The site on FlgC, a flagellar basal body rod protein from Hyphomicrobiales, posed a problem of mixed chemistry. Its helices exposed leucines, alanines and a tyrosine among charged and polar side chains, so a binder had to cover a long greasy surface without burying charges unpaired. The starting point was a 75-residue minibinder that met this surface with two helices.

Target sequence: MSLFSAMSIARSGLDASTRRLEAAASNIANQRTTGPVPGADGATTAYRALAVRETDLPGGGVRTEIVPRSPGWTVEPGPGDPNADERGLVAAPNVDIVTETSDLLMARIGYAAAAKVMKVADDMQKTATDMFV

Starting binder: MSREERREELREFYERRFEKIQEILDKVLEIIEEQQEARRNGDDIDSTQDRIREIVYDMKKDRLEDEREEQRLLL

Predicted structure:
């Protein structure tokens, strides 16, 4: 593994953890953002929950993107919800607070791991520079 | 700027990023605890939702600024 590969892997890990934090925090902030159950056109104003997709890169590291969760919302009872239809149902974000909290804790662990890799890469770069001075 | 100075600035940049993200994570987790307490007491959670939403907005803005700073330091 080269010095540049270690830096690239570390940066990809920092990005992955940041995106997981953003997705989980957004889901929690919008967990009650319901909308009307969609009609034939499939449209609703309900918040669509977010997921993270990771793809391993050749040579190490990951590519991370935030994508809509599948499904992004579910049909649920919403008593007293202004978006409820005549059946009392709403489109509610597909958010589970326990799962989102777990994702935040995983993001913390991943960020700490990436920071350690970055420090190792920095130490390797310092050693290489000192050899050529 | 010398190679040593650039390396130190990059190190300090990532250390600041790490500390900032840890602070944000701690704050969000604390707000989640407040939210769960409110639910147990039958209180509304709108203020905790708004506070987390504001944090998410600030996080996205900070990420863009951090990406610009990182690019400058890598040049």
């Amino acid at each position: 593994m080269s010095l540049f590969s270690a830096m690239s892997i570390a940066r990809s890990g920092l990005d992955a953890s940041t995106r997981r934090l953003e997705a989980a925090a957004s889901n929690i902030a919008n967990q009650r953002t319901t909308g009307p159950v969609p009609g034939a056109d499939g449209a609703t104003t309900a918040y669509r929950a977010l997921a993270v997709r990771e793809t391993d890169l050749p040579g190490g590291g990951v590519r991370t993107e935030i994508v809509p969760r599948s499904p992004g919302w579910t049909v649920e009872p919403g008593p007293g919800d202004p978006n409820a239809d005549e059946r009392g149902l709403v489109a509610a974000p597909n958010v589970d607070i326990v799962t989102e909290t777990s994702d935040l804790l995983m993001a913390r662990i991943g960020y700490a791991a990436a920071a350690k890799v970055m420090k190792v890469a920095d130490d390797m770069q310092k050693t290489a520079t000192d050899m050529f001075v | 700027m010398s190679r040593e100075e650039r390396r130190e600035e990059l190190r300090e940049f990532y250390e600041r990023r790490f500390e900032k993200i840890q602070e944000i994570l701690d704050k969000v987790l604390e707000i989640i605890e407040e939210q769960q307490e409110a639910r147990r007491n039958g209180d509304d959670i709108d203020s905790t939702q708004d506070r987390i939403r504001e944090i998410v907005y600030d996080m996205k803005k900070d990420r863009l600024e951090d990406e610009r700073e990182e690019q400058r330091l890598l040049l």

All structures and binding outcomes here were predicted by computation, not measured. Each design was made from the parent, meaning the best design up to that point.

## Design 1: Asp26 and Glu70

For binding to the target, Asp26→Ser/Glu70→Thr was predicted to be strongly detrimental. In the parent, Asp26 on the first helix formed a salt bridge with target Arg108, and Glu70 on the second formed one with target Arg11. The short, neutral replacements made neither, and the cost could not be divided between them.

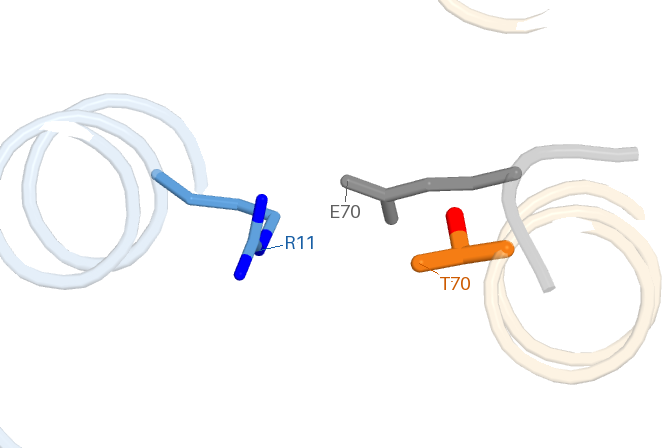
Glu70→Thr beside target Arg11, with the old side chain gray, the new one orange and the target's residues blue. The close-ups each come from a single predicted structure, whose polar contacts are dashed; a bond that most other predictions lack is treated as absent in the text.

## Design 2: Phe18 and Leu29

Computation gave Phe18→Leu/Leu29→Tyr much weaker binding. On the binder's first helix, Phe18 had rested against target Tyr111 and Ala115, whereas leucine met Tyr111 and Ala112. Tyrosine at position 29 traded packing against target Leu104 and Leu105 for contact with Thr101 and hydrogen bonds to the backbone. Either change may have spoiled a close nonpolar fit.

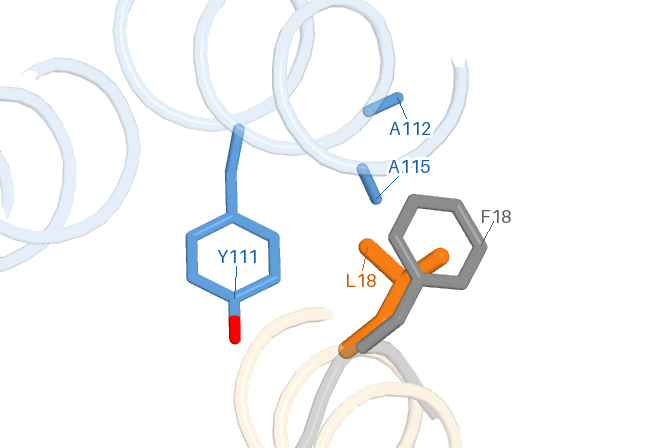
Phe18→Leu with target Tyr111, Ala112 and Ala115.

## Design 3: Glu70 and Leu74

Glu70→Lys/Leu74→Val left the binder's modelled hold far looser. Reversing the charge moved position 70's salt bridge from target Arg11 to target Asp15, while valine lost Leu74's faint contact with that arginine. The new ion pair was evidently not enough to offset the losses.

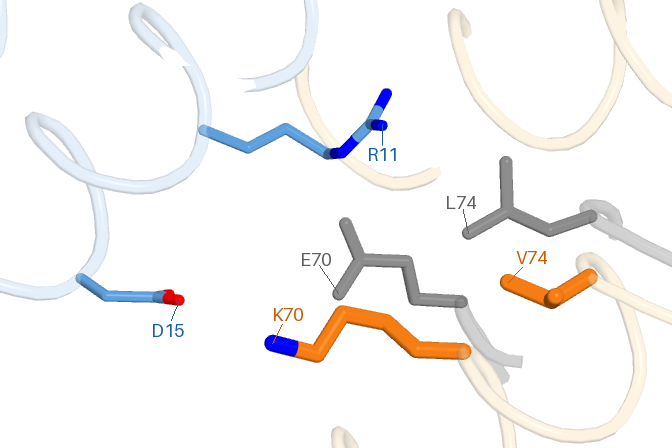
Glu70→Lys/Leu74→Val with target Arg11 and Asp15.

## Design 4: Ile24

Checked in silico, Ile24→Val looked like a wash and was not kept. Both side chains only grazed target Leu21 from the first helix, so removing one carbon probably sacrificed little buried surface.

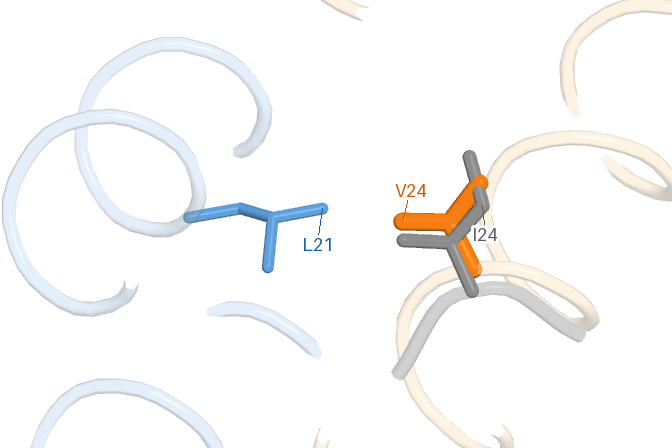
Ile24→Val beside target Leu21.

## Design 5: Arg53

For predicted binding, Arg53→Lys was neutral, and the parent stayed. On the second helix, lysine still lay against target Ala29 but lost arginine's hydrogen bond to that residue's backbone, suggesting that the bond contributed little.

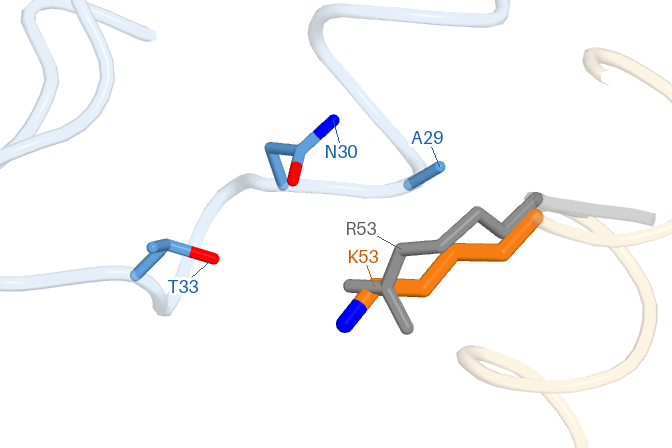
Arg53→Lys with target Ala29, Asn30 and Thr33.

## Design 6: Arg17 and Leu29

Much weaker binding was computed for Arg17→Tyr/Leu29→His. Binder position 17 only skimmed the target before and after. Histidine at 29 left target Leu104 and Leu105 to hydrogen-bond with target Arg108. Withdrawing a nonpolar partner from those leucines was a plausible cost, although neither change was tested alone.

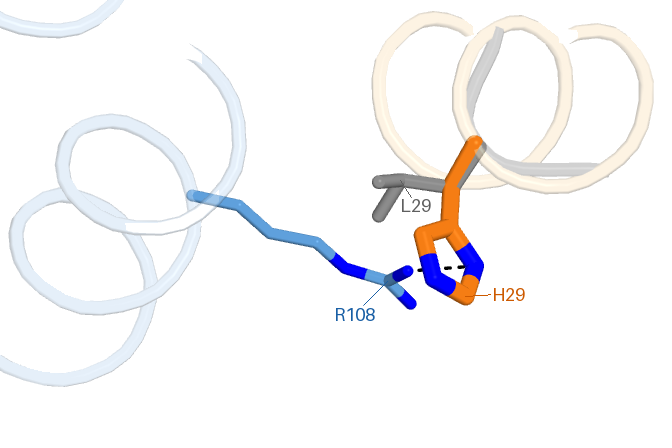
Leu29→His near target Arg108, with the old binder laid onto the new pose.

## Design 7: Gln22

Gln22→His tightened the predicted hold, and this design became the parent. Glutamine, midway along the first helix, had leaned on target Arg108; histidine instead packed against target Tyr111 and hydrogen-bonded to it. A flat ring with polar nitrogens can suit both the ring and the hydroxyl of tyrosine, which may explain the gain. Nearby, binder Ile21 gained contact with target Ser17 and Thr18.

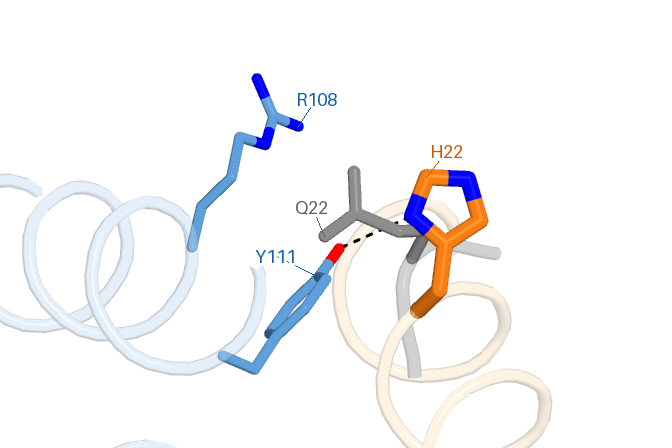
Gln22→His with target Arg108 and Tyr111.

## Design 8: Glu15 and Phe18

In silico, Glu15→His/Phe18→Gly looked like a major downgrade. Binder position 15 had no stable contact either way. In this parent, however, Phe18 spanned target Leu14, Tyr111, Ala114, Ala115 and Met118. Glycine offered only a backbone hydrogen bond to the tyrosine, probably leaving a hydrophobic hollow unfilled.

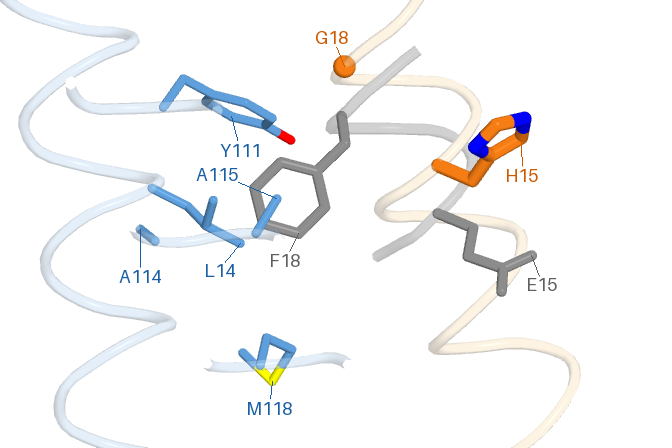
Glu15→His/Phe18→Gly with target Leu14, Tyr111, Ala114, Ala115 and Met118.

## Design 9: Leu29 and Arg39

Leu29→Phe/Arg39→Lys was neutral for modelled binding and was set aside. Unlike tyrosine and histidine earlier, phenylalanine preserved the packing against target Leu104 and Leu105, and it also reached target Arg108. This fitted a preference for nonpolar side chains there. Lysine lost Arg39's hydrogen bond to target Gln31.

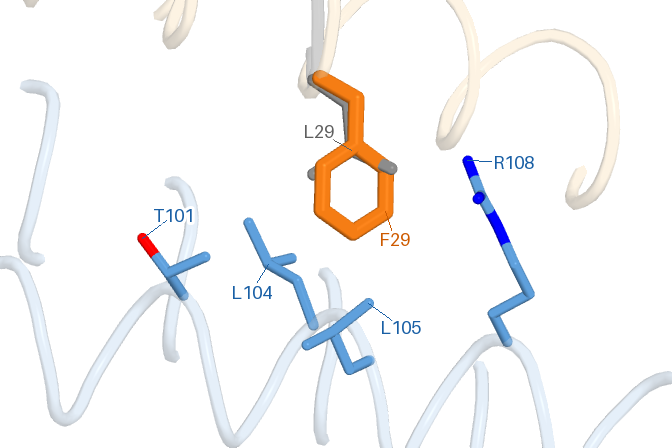
Leu29→Phe with target Thr101, Leu104, Leu105 and Arg108.

## Design 10: Ile21 and Leu25

The computed result for Ile21→Ser/Leu25→Trp was much weaker binding. Serine hydrogen-bonded to target Tyr111 but gave up isoleucine's packing against target Ser17, Thr18 and Leu21. One helical turn along, tryptophan reached target Ser17 and Ala107 while losing Leu104. Binder His22 also lost its hydrogen bond, so redistributing bulk may have disturbed the whole patch.

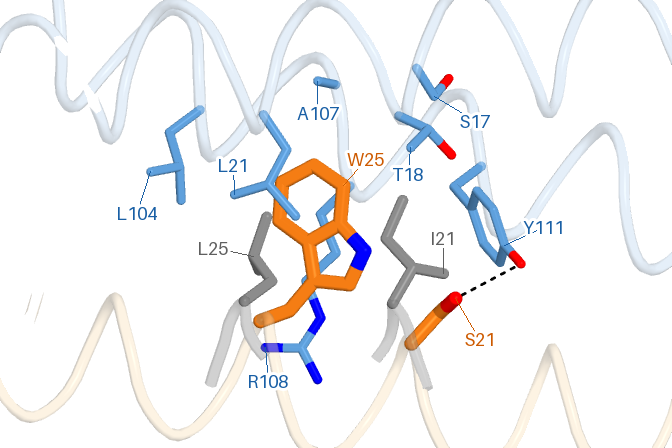
Ile21→Ser/Leu25→Trp with target Ser17, Thr18, Leu21, Leu104, Ala107, Arg108 and Tyr111.

## Design 11: Arg7

Arg7→Val left the predicted grip looser than the parent's. Near the binder's amino terminus, arginine had paired with target Asp122 and lain along Gln125 and Lys126. Valine, short and uncharged, reached only the glutamine. Binder Arg11 picked up a salt bridge to target Asp122, apparently without making up the loss.

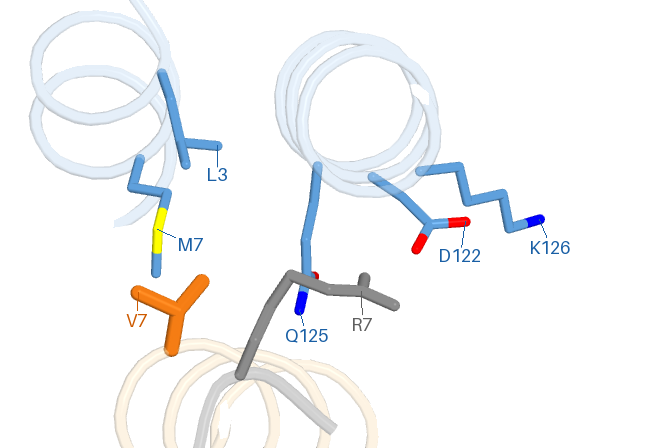
Arg7→Val with target Leu3, Met7, Asp122, Gln125 and Lys126.

## Design 12: Arg7 and Ile21

When modelled, Arg7→Phe/Ile21→Leu came out about even and was not adopted. Leucine touched the same target residues as isoleucine. Phenylalanine lost the salt bridge, as valine had, but reached target Leu3, Met7 and Ala121 as well as Gln125. This added nonpolar contact may have substituted for the charge pair.

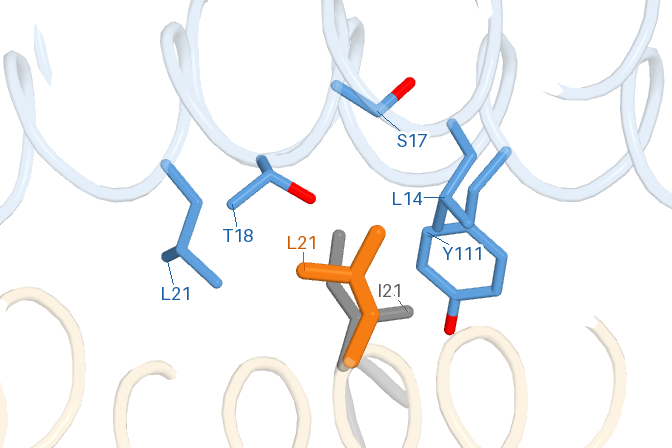
Ile21→Leu with target Leu14, Ser17, Thr18, Leu21 and Tyr111.

## Design 13: Tyr14

Tyr14→Gln was highly detrimental to predicted binding. From the first helix, tyrosine had covered target Met7, Arg11 and Met118, whereas glutamine merely brushed the surface. As a lone change, it showed that the position mattered, probably because a broad ring supports flexible methionine and arginine chains better than a small amide does.

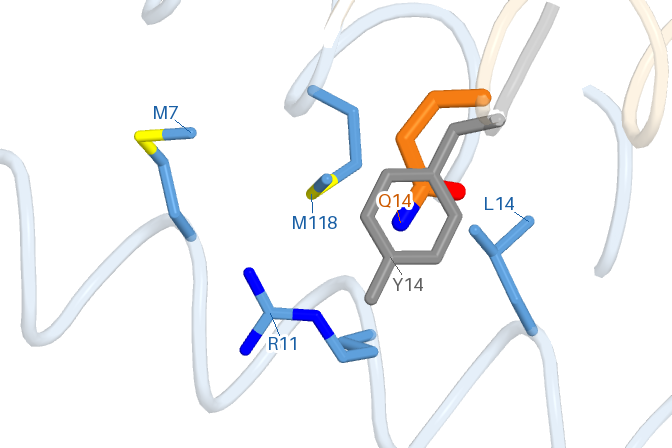
Tyr14→Gln with target Met7, Arg11, Leu14 and Met118.

## Design 14: Phe18 and Gln35

For Phe18→Gly/Gln35→Leu, computed binding was far weaker. Glycine again replaced the ring's broad packing with a backbone hydrogen bond to target Tyr111, and binder His22 lost its own bond to that residue. Leucine, late in the first helix, could not keep Gln35's hydrogen bond to target Gln31.

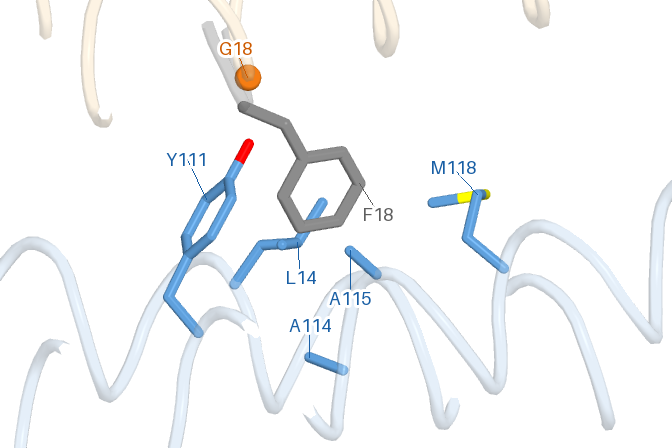
Phe18→Gly with target Leu14, Tyr111, Ala114, Ala115 and Met118.

## Design 15: Gln36

Gln36→Asn left the expected hold about as it was, and the parent was retained. Glutamine had only glanced off target Ile97, so the shorter amide presumably lost little by falling out of reach.

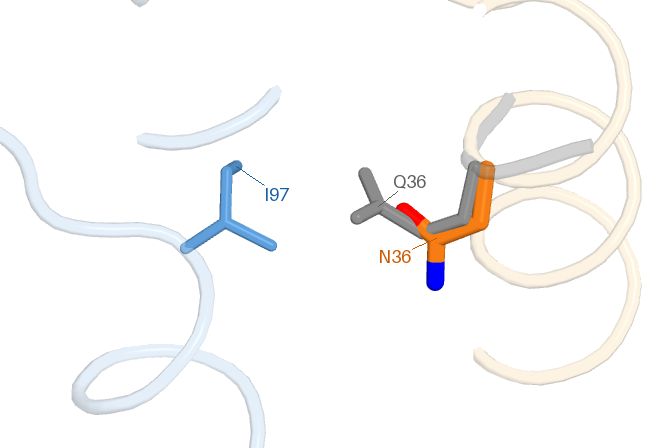
Gln36→Asn near target Ile97.

## Design 16: Gln35 and Glu67

Checked computationally, Gln35→Leu/Glu67→Ile looked like a draw and was not carried forward. The binder gave up a hydrogen bond to target Gln31 and a salt bridge to target Arg19, both seemingly dispensable. Tolerance of leucine here pointed to the glycine as the likely cause of the loss in design 14.

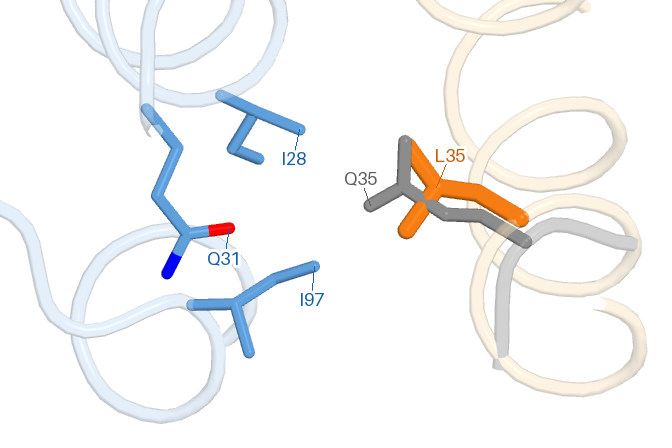
Gln35→Leu with target Ile28, Gln31 and Ile97.

## Design 17: Ile24 and Arg39

For predicted binding, Ile24→Thr/Arg39→Lys was beneficial, and both changes joined His22 in the parent. Threonine kept isoleucine's contact with target Leu21, while lysine lost the hydrogen bond to target Gln31. These contacts did not explain the gain. A small shift in fit was possible, since binder Val28 now met target Leu104 and binder Ile52 met target Ile28, but neither change could be credited alone.

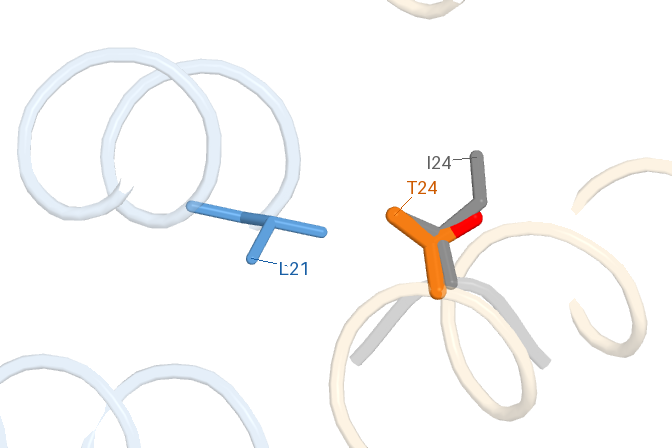
Ile24→Thr beside target Leu21.

## Design 18: Glu8 and Asp26

Computed binding was essentially unaltered by Glu8→Lys/Asp26→Asn, so the parent stood. Binder position 8 had no lasting target contact, and asparagine gave up the salt bridge to target Arg108. That tolerance cast suspicion on Glu70→Thr in design 1, although both the parent and the replacement at position 26 had differed there.

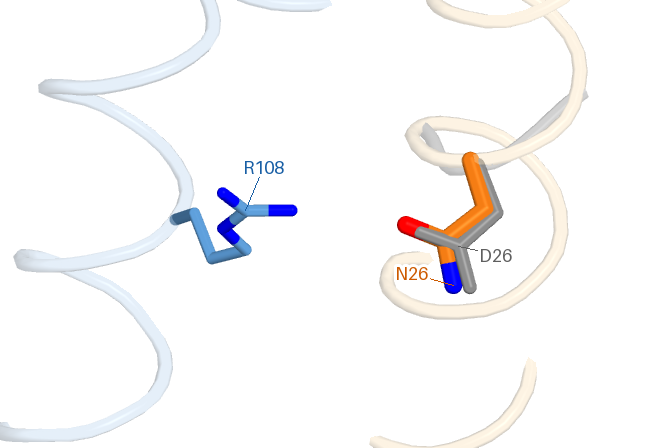
Asp26→Asn beside target Arg108.

## Design 19: Phe18 and Thr24

Phe18→Gln/Thr24→Met made the modelled hold much looser. Of the phenyl ring's partners, glutamine retained only target Tyr111, while methionine lost threonine's contact with target Leu21. The result matched every other replacement of binder Phe18, though each had come with a second change.

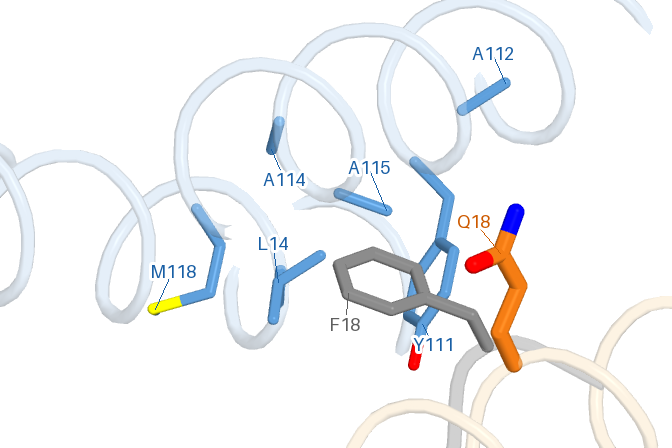
Phe18→Gln with target Leu14, Tyr111, Ala112, Ala114, Ala115 and Met118.

## What the predictions favored

The best binder overall was design 17, which carried Gln22→His/Ile24→Thr/Arg39→Lys. It was predicted to bind far better than the starting design, with a confidently modelled interface.

Final binder: MSREERREELREFYERRFEKIHETLDKVLEIIEEQQEAKRNGDDIDSTQDRIREIVYDMKKDRLEDEREEQRLLL

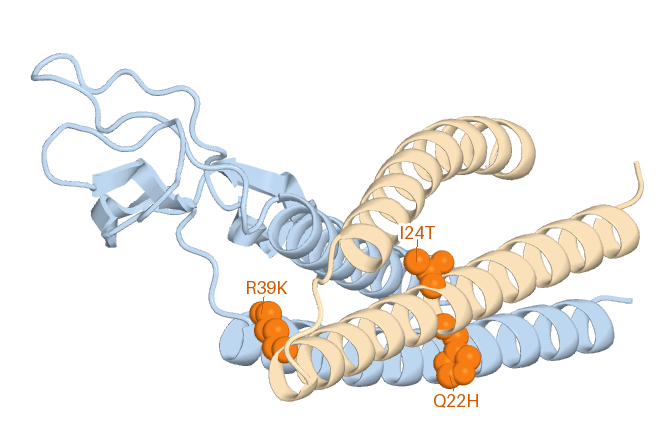
The whole final complex, with the target pale blue, the binder pale orange and the side chains that differ from the start as orange spheres.

The predictions favored a largely hydrophobic face on the binder's first helix. Aromatic rings at positions 14 and 18 covered the target around Met118 and Tyr111, and histidine at 22 added both packing and a hydrogen bond to that tyrosine. Medium-sized aliphatic side chains suited binder positions 21 and 25, while leucine or phenylalanine suited 29, opposite target Leu104. Threonine at 24 and lysine at 39 were favored as a pair, for reasons that remained unclear.

Charge appeared to matter selectively. The results supported keeping an acid at binder position 70, facing target Arg11, and a far-reaching side chain at 7, either arginine for target Asp122 or possibly phenylalanine for the neighboring nonpolar surface. Polar contacts from binder positions 26, 35, 53 and 67 seemed more expendable.

The predictions disfavored designs that removed the ring at binder position 14 or 18, put a polar ring at 29, combined serine at 21 with tryptophan at 25, shortened 7 to valine or took the acid from 70. Several of these gained a hydrogen bond or salt bridge and still fared worse, so a new polar contact looked most useful when the surrounding hydrophobic packing was preserved.